The target is a DUF2007 domain-containing protein from Bacteria, a small protein whose family name marks it as a domain of unknown function. The sequence used here may be one domain of a longer chain.

Target sequence: MIEVFSTYSPGDIAVIKSVLDGEGLPYFFSGENISLMIAAGAYARLLVPDDQAGRVRDILQEMGFLKK

The binder is a 78-residue minibinder made of helices. Mutations are tried on it one variant after another, always on the best design so far, called the template here.

Starting binder sequence: SKKDRLRMLKMLRKLAKDVIDILAGGPSKDTLEKLAKALKYVIKKASKVAKKFNDKEIKEYIKVLKNTEEEIKQQLNQ

Co-folded model of the target and the binder:
């Protein structure tokens, strides 16, 4: 799996999960513990299988999470 | 395909619930802007499927999501 996005925002996590779940795309958010994100300034990393990374990036770009 | 219709319904049901949860959490302006773009993306895809299958339930979800997108945009403009 490779990292395609990272965020401090629980709102970003929720939006991305909703869309990727709906598309049936595999993903994993590493470090998404909301208490740690708030208390320690930790951020979540969005990991996807290498062969899906292009499609996931395209979706994130269309939603405005990624430039390009 | 008929799998595309069912997948779209599953996506719409989950998104409708998740939008309620996101909005209840007191989202930042940045999160609201991104939510509005996500709604636009999903509405675009759902509209193609609803037209292809003439699916009444998908059309009703599209109406709800469009109203929500407009409410978010109005809130962002205040």
């Amino acid at each position: 799996m490779i990292e395609v996005f990272s965020t401090y925002s629980p709102g970003d996590i929720a939006v991305i999960k909703s869309v990727l779940d709906g598309e049936g795309l595999p993903y994993f958010f590493s470090g998404e513990n909301i208490s740690l994100m708030i208390a320690a300034g930790a951020y979540a990393r969005l990991l996807v299988p290498d062969d899906q990374a292009g499609r996931v990036r395209d979706i994130l770009q269309e939603m405005g999470f990624l430039k390009k | 395909s008929k799998k595309d219709r069912l997948r779209m319904l599953k996506m719409l049901r989950k998104l409708a619930k998740d939008v309620i949860d996101i909005l209840a959490g007191g989202p930042s302006k940045d999160t609201l802007e991104k939510l509005a773009k996500a709604l636009k993306y999903v509405i675009k895809k759902a509209s193609k499927v609803a037209k292809k299958f003439n699916d009444k339930e998908i059309k009703e979800y599209i109406k709800v999501l469009k109203n929500t997108e407009e409410e978010i945009k109005q809130q962002l403009n205040q």

The site on the target is built mostly from helices. One stretch runs from G11 and D12 through A14, V15, S18 and V19 to D21, G22 and E23, with G24 in the loop that follows. A second stretch brings R55, I59, E62 and M63, then G64 and F65 in a loop. The surface therefore mixes small residues (glycines, A14, S18), greasy ones (V15, V19, I59, M63, F65) and acids (D12, D21, E23, E62), with R55 as a lone positive charge.

Every structure and every binding outcome described below is computed, plausible perhaps, but not measured.

For the starting binder, the modelling gives no reliable placement on the target, so its contacts can't be read.

Variant 1: position 11

The mutation is M to V at position 11, in helix 1 of the binder. Judged against the template, this variant's predicted hold on the target is looser. Neither the template nor the variant docks reliably in the model, so there are no contacts to compare. V is shorter than M and reaches less far, which may matter, but the structures can't confirm it. The template keeps M11.

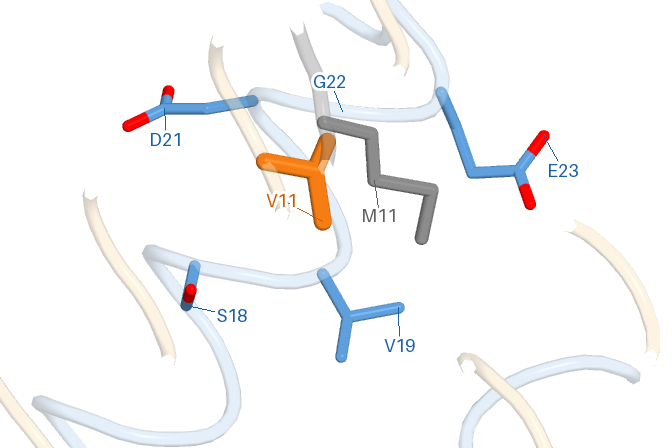
M to V at position 11 of the binder, with the old side chain in gray, the new one in orange and target residues S18, V19, D21, G22 and E23 in blue. These views use one predicted model apiece and draw its polar contacts as dashes; the text follows the consensus of the predictions, so the two can differ.

Variant 2: positions 38 and 44

Two mutations come together in helix 2: A to S at position 38 and K to R at position 44. The predicted effect on affinity is beneficial. The binder now has a readable placement. S38 lies against the target's M63 and its side chain hydrogen-bonds to that residue's backbone, while R44 forms a salt bridge with the target's E62. A small polar side chain and a positive charge plausibly suit these two spots, though the pair can't be split into separate contributions. Both mutations are carried forward in the new template.

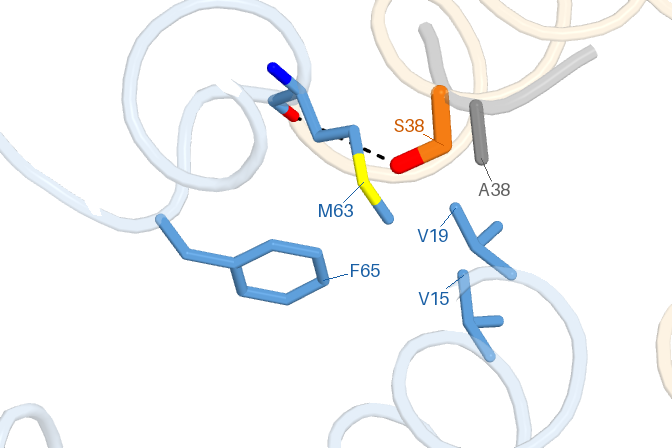
A to S at position 38 of the binder, near target residues V15, V19, M63 and F65.

Variant 3: position 22

The mutation is I to V at position 22, in helix 1. Once it is made, the interaction with the target is predicted to be undermined. In the template, I22 rests against the target's G11. In the variant, the reliable placement is gone, and that contact with it. V is just as greasy as I but slightly smaller, so the likely issue is lost bulk rather than changed polarity. The template keeps I22.

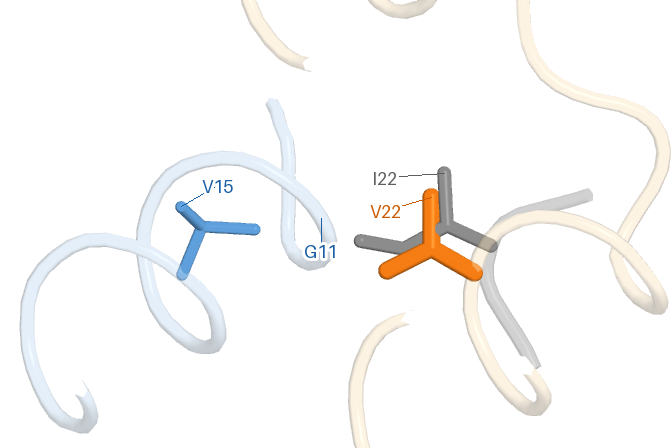
I to V at position 22 of the binder, beside target residues G11 and V15.

Variant 4: positions 7, 11 and 18

Three mutations in helix 1 are made at once: R to T at position 7, M to Y at position 11 and D to E at position 18. After them, the binder likely binds much more loosely, by prediction. In the template, R7 lies along the target's G22 and E23, M11 touches V19 and G22, and D18 sits against A14 while hydrogen-bonding to S18. None of this survives in a reliable placement. T is much shorter than R and has no charge, and Y is bulkier and more rigid than M, so either could contribute, but nothing here separates the three. The template is unchanged.

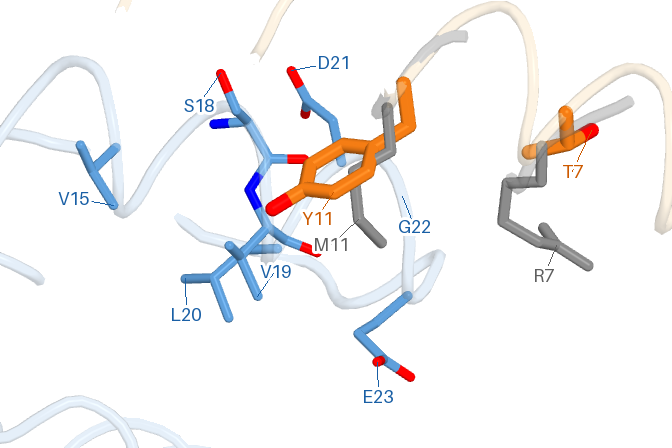
R to T at position 7 and M to Y at position 11 of the binder, laid onto the earlier design's placement, with target residues V15, S18, V19, L20, D21, G22 and E23.

Variant 5: position 45

The mutation is K to R at position 45, in helix 2. The variant shows better predicted binding. K45 has no favorable partner in the template and sits near the target's R55, a like charge. R45 is still close to R55, but it now forms a salt bridge with the target's E23. The positive charge is the same in both, so the gain probably comes from R's longer, broader head group finding the acid. R45 joins the template.

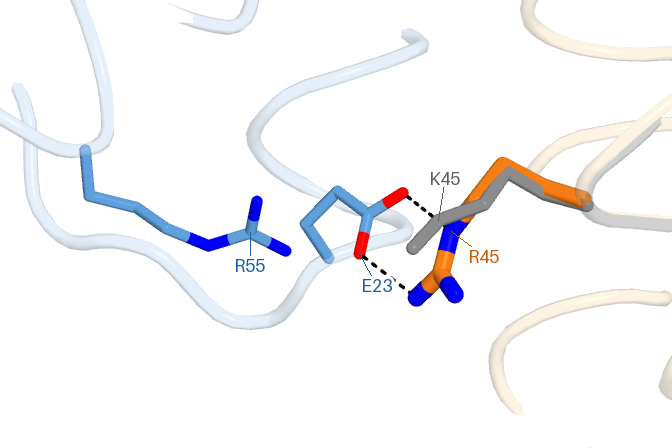
K to R at position 45 of the binder, between target residues E23 and R55.

Variant 6: position 8

The mutation is M to I at position 8, in helix 1. Judged against the template, the variant's predicted hold on the target is firmer. The contacts don't explain why. M8 has no lasting contact with the target, and I8 only grazes G22. Meanwhile K14 and L15 of the binder both lose their contact with the target's S18. The result stands as a prediction without a visible cause at the interface. I8 is carried forward.

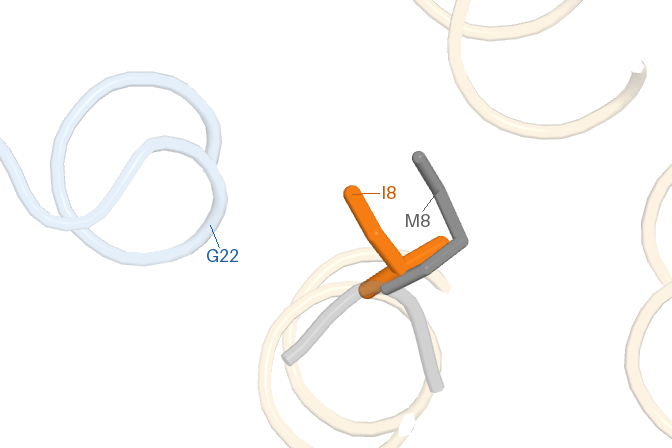
M to I at position 8 of the binder, with target residue G22.

Variant 7: positions 18, 38 and 45

Three mutations are combined: D to F at position 18 in helix 1, and S to W at position 38 and R to H at position 45 in helix 2. The predicted effect on affinity is strongly detrimental. The template has D18 against A14 and hydrogen-bonded to S18, S38 against M63 and hydrogen-bonded to its backbone, and R45 paired with E23. The variant has no reliable placement, so all of these are lost. Two small or modest side chains become large aromatics, and crowding is a reasonable suspicion; H is also a weaker partner for an acid than R. Which change does the damage remains open. The template stays as it was.

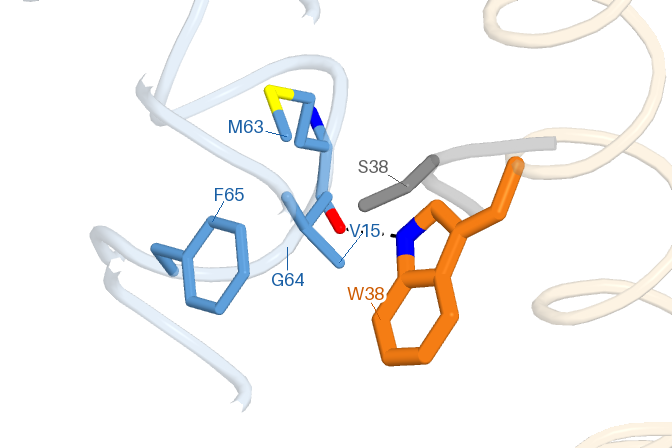
S to W at position 38 of the binder, near target residues V15, M63, G64 and F65.

Variant 8: positions 3, 17 and 18

Three mutations in helix 1 come together: K to L at position 3, K to A at position 17 and D to A at position 18. Once they are made, the interaction with the target is predicted to be strengthened. Positions 3 and 17 have no lasting contact before or after. A18 gives up the hydrogen bond to the target's S18 but still rests against A14. Elsewhere, K14 touches S18 again and forms a salt bridge with D21, and K34 comes to lie against G64. A small, greasy side chain seems at least tolerable beside A14, but the gain belongs to the trio, not to any one member. All three are carried forward.

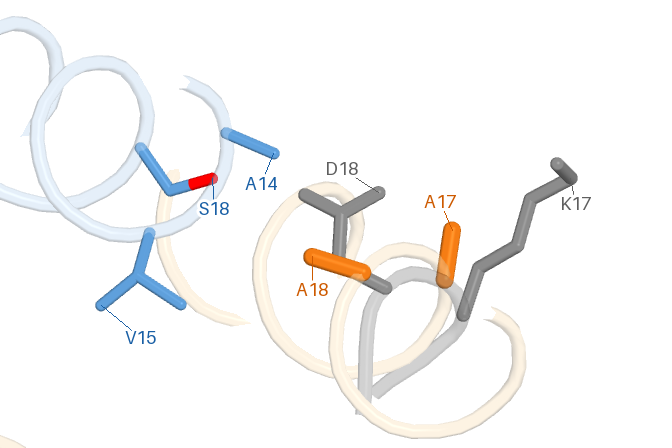
K to A at position 17 and D to A at position 18 of the binder, with target residues A14, V15 and S18.

Variant 9: position 7

The mutation is R to F at position 7, in helix 1. After it, the binder likely binds as before, by prediction. R7 lies against the target's G22 and G24, and F7 covers the same two glycines. K10 also comes to touch D21, and the backbone of L15 hydrogen-bonds to S18, with no predicted benefit overall. Glycines offer no side chain to pair with, so a flat ring may serve about as well as R's long chain. The template keeps R7.

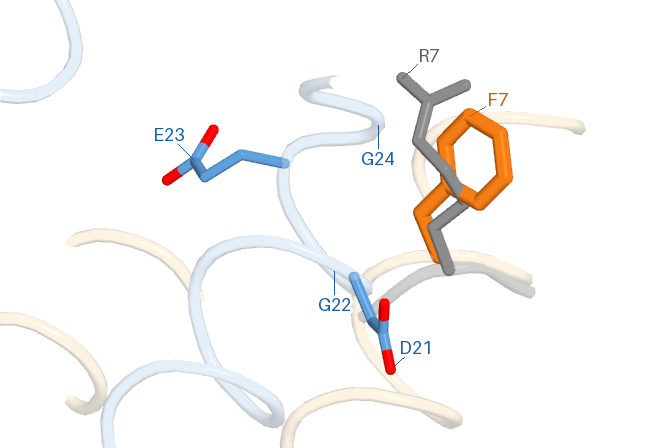
R to F at position 7 of the binder, over target residues D21, G22, E23 and G24.

Variant 10: positions 6 and 14

Two mutations in helix 1 are paired: L to A at position 6 and K to N at position 14. The variant shows unchanged predicted binding. Position 6 has no lasting contact with the target either way. K14 touches S18 and forms a salt bridge with D21; N14 keeps the first and loses the second, as expected for an uncharged side chain. In helix 2, R45 no longer lies along E23 and sits closer to the like-charged R55. These shifts leave the prediction level, and the template keeps L6 and K14.

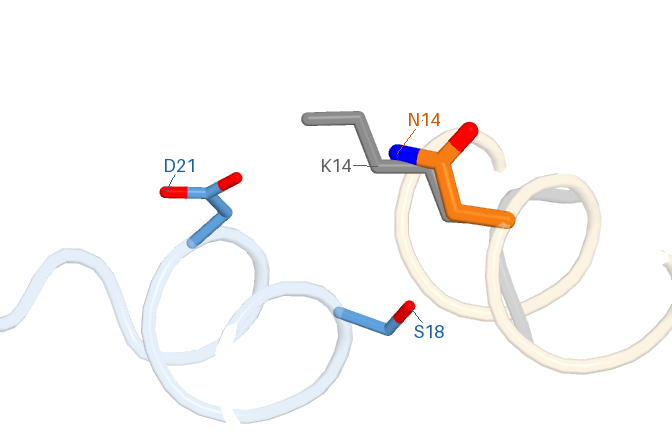
K to N at position 14 of the binder, with target residues S18 and D21.

Variant 11: position 14

The mutation is K to N at position 14, this time alone. Judged against the template, the variant's predicted hold on the target is neither firmer nor looser. N14 again stays against S18 and again lacks the salt bridge with D21. With nothing else changed, this suggests that the charge pair with D21 adds little to the predicted binding. The template is unchanged.

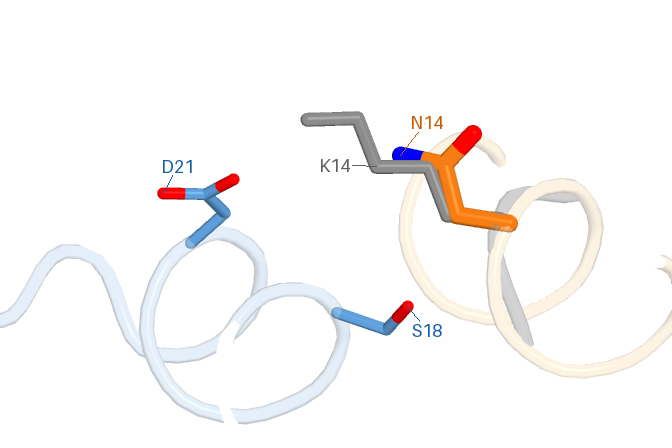
K to N at position 14 of the binder, made alone, with target residues S18 and D21.

Variant 12: position 41

The mutation is Y to R at position 41, in helix 2. The predicted effect on affinity is detrimental. Y41 lies against the target's V19, I59, E62 and M63 and hydrogen-bonds to E23. R41 forms salt bridges with both E23 and E62 and still touches I59, E62 and M63, but it loses V19. R45 also gains a hydrogen bond to the backbone of G22. On paper the variant has more polar contacts, yet it ranks lower, probably because a charged chain is a poor substitute for an aromatic ring on a partly greasy patch. The template keeps Y41.

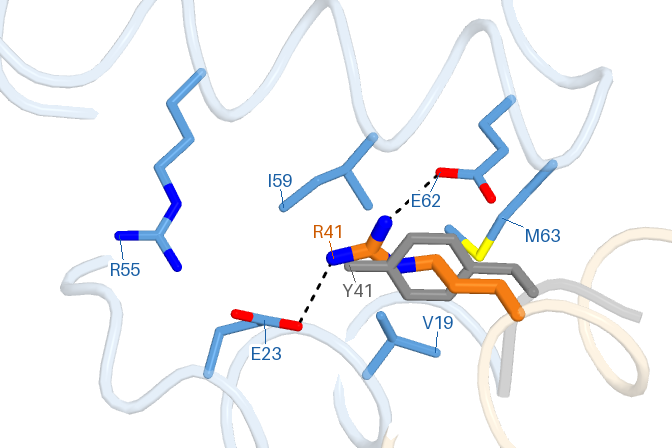
Y to R at position 41 of the binder, among target residues V19, E23, R55, I59, E62 and M63.

Variant 13: position 50

The mutation is A to Y at position 50, in helix 2. Once it is made, the interaction with the target is predicted to be preserved as in the template. Neither A50 nor Y50 has a lasting contact with the target, so a large change in size has little to act on. The only shift noted is R45 sitting nearer the like-charged R55. The template keeps A50.

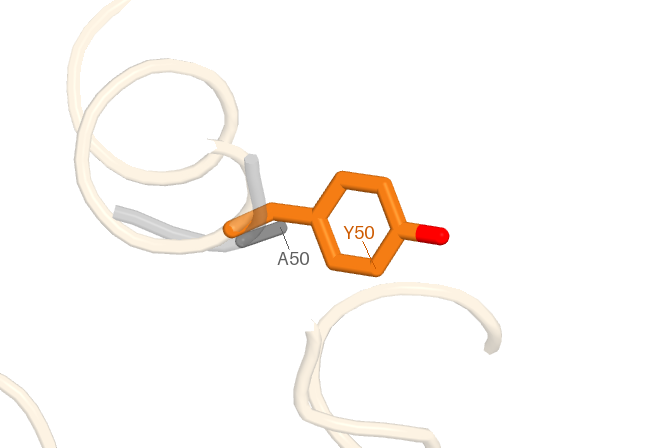
A to Y at position 50 of the binder, where no target residue is close enough to be drawn.

Variant 14: positions 14 and 36

Two mutations are combined: K to N at position 14 in helix 1 and A to R at position 36 in helix 2. After them, the binder likely binds as before, by prediction. N14 loses the salt bridge with D21 and now only brushes S18. R36, like A36, finds no lasting partner on the target. An added charge that meets nothing plausibly changes nothing. The template stays the same.

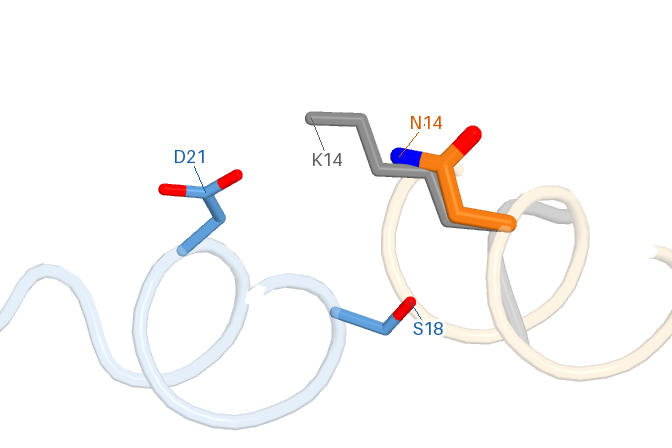
K to N at position 14 of the binder, in the variant that also changes position 36, with target residues S18 and D21.

Variant 15: position 34

The mutation is K to N at position 34, in helix 2. The variant shows much poorer predicted binding. K34 forms a salt bridge with the target's D12 and lies against G64 and F65. N34 keeps only F65, although K37 moves in to touch G64. N is shorter than K and carries no charge, so the lost pairing with D12 is the likely cause. The template keeps K34.

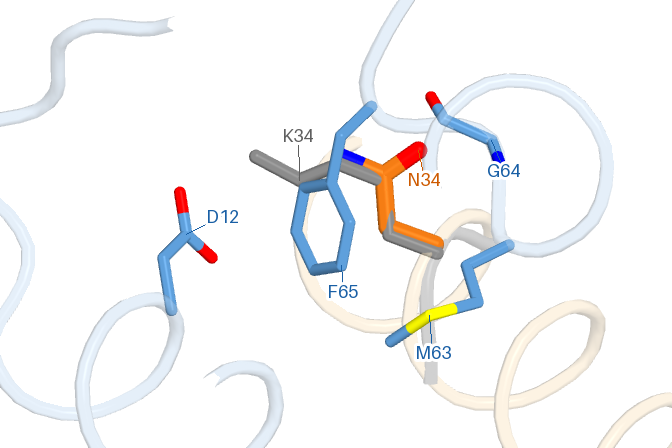
K to N at position 34 of the binder, near target residues D12, M63, G64 and F65.

Variant 16: positions 42, 44 and 45

Three mutations in helix 2 are made together: V to L at position 42, R to L at position 44 and R to K at position 45. Judged against the template, the variant's predicted hold on the target is far looser. In the template, V42 just grazes V19, R44 forms a salt bridge with E62, and R45 does the same with E23. The variant has no reliable placement. L44 can't pair with an acid, which may well hurt, but the three effects can't be told apart. The template is unchanged.

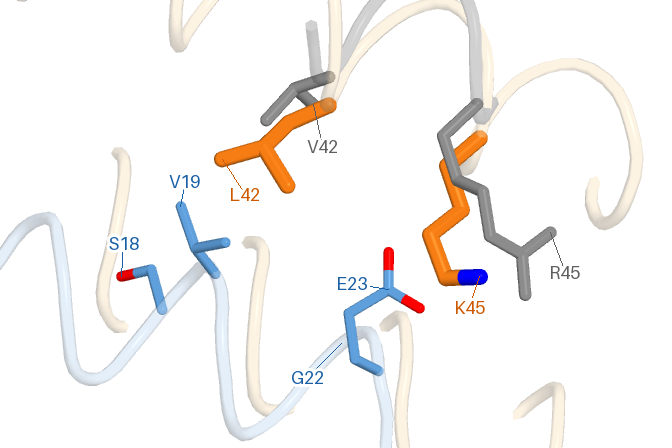
V to L at position 42 and R to K at position 45 of the binder, with target residues S18, V19, G22 and E23.

Variant 17: positions 7, 14 and 70

Three mutations are combined: R to F at position 7 and K to N at position 14 in helix 1, and E to A at position 70 in helix 3. The predicted effect on affinity is none. F7 stays against G22 but no longer reaches G24, N14 keeps S18 without the salt bridge to D21, and position 70 has no lasting contact before or after. The trimmed contacts appear to be ones the interface can spare. The template stands.

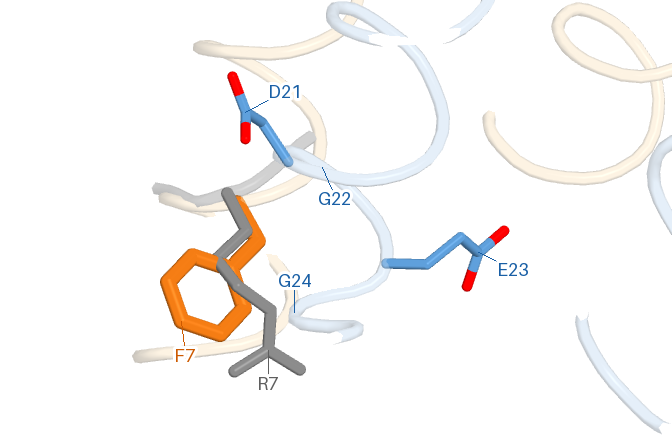
R to F at position 7 of the binder, in the variant that also changes positions 14 and 70, with target residues D21, G22, E23 and G24.

The final design

The best design overall is the template set by variant 8. It differs from the starting binder by L3, I8, A17, A18, S38, R44 and R45, and it is predicted to bind far better than that start, with a confidently modelled interface.

Final binder sequence: SKLDRLRILKMLRKLAAAVIDILAGGPSKDTLEKLAKSLKYVIRRASKVAKKFNDKEIKEYIKVLKNTEEEIKQQLNQ

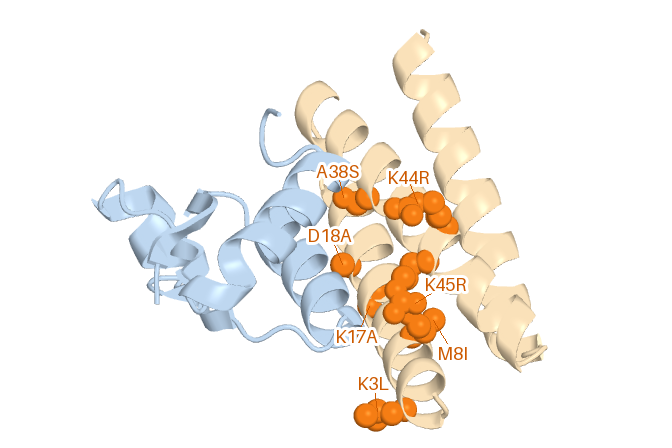
The whole modelled complex, with the target in pale blue, the binder in pale orange and the side chains that differ from the start as orange spheres.

What this target wants from a binder

The predictions favor two binder helices sharing the work. Helix 2 carries most of the charge pairing. K34 facing D12 is the clearest case, since N there is predicted to cost a great deal. At position 45, R is favored over K for reaching E23; H and a return to K appear only in poor combinations. R44 opposite E62 fits the same pattern, but it is never tested alone.

Charge is no cure-all. At position 41 the predictions favor an aromatic Y over R, even though R gains salt bridges. At position 14, losing the pairing with D21 makes no predicted difference, alone or in combination.

Helix 1 mostly supplies close, greasy contact. I22 against G11 is favored over the smaller V. M11, which in the final model touches S18, V19, G22 and E23, is favored over V, while Y there fails only alongside other mutations. Beside A14, a small A at position 18 is compatible with the best design, whereas E and F appear only in losing combinations. Position 7, over the glycines, accepts R or F equally; T is untested alone. At position 38, small S sits well against M63, and W appears only in a failed trio.

What the predictions advise against is trimming I22, removing the charge at position 34, or trading Y41's ring for another charge. Positions 6, 36, 50 and 70 make no lasting contact, and the changes tried there bring no predicted gain. Position 8 is a reminder of the limits: I is favored over M, and the contacts don't say why.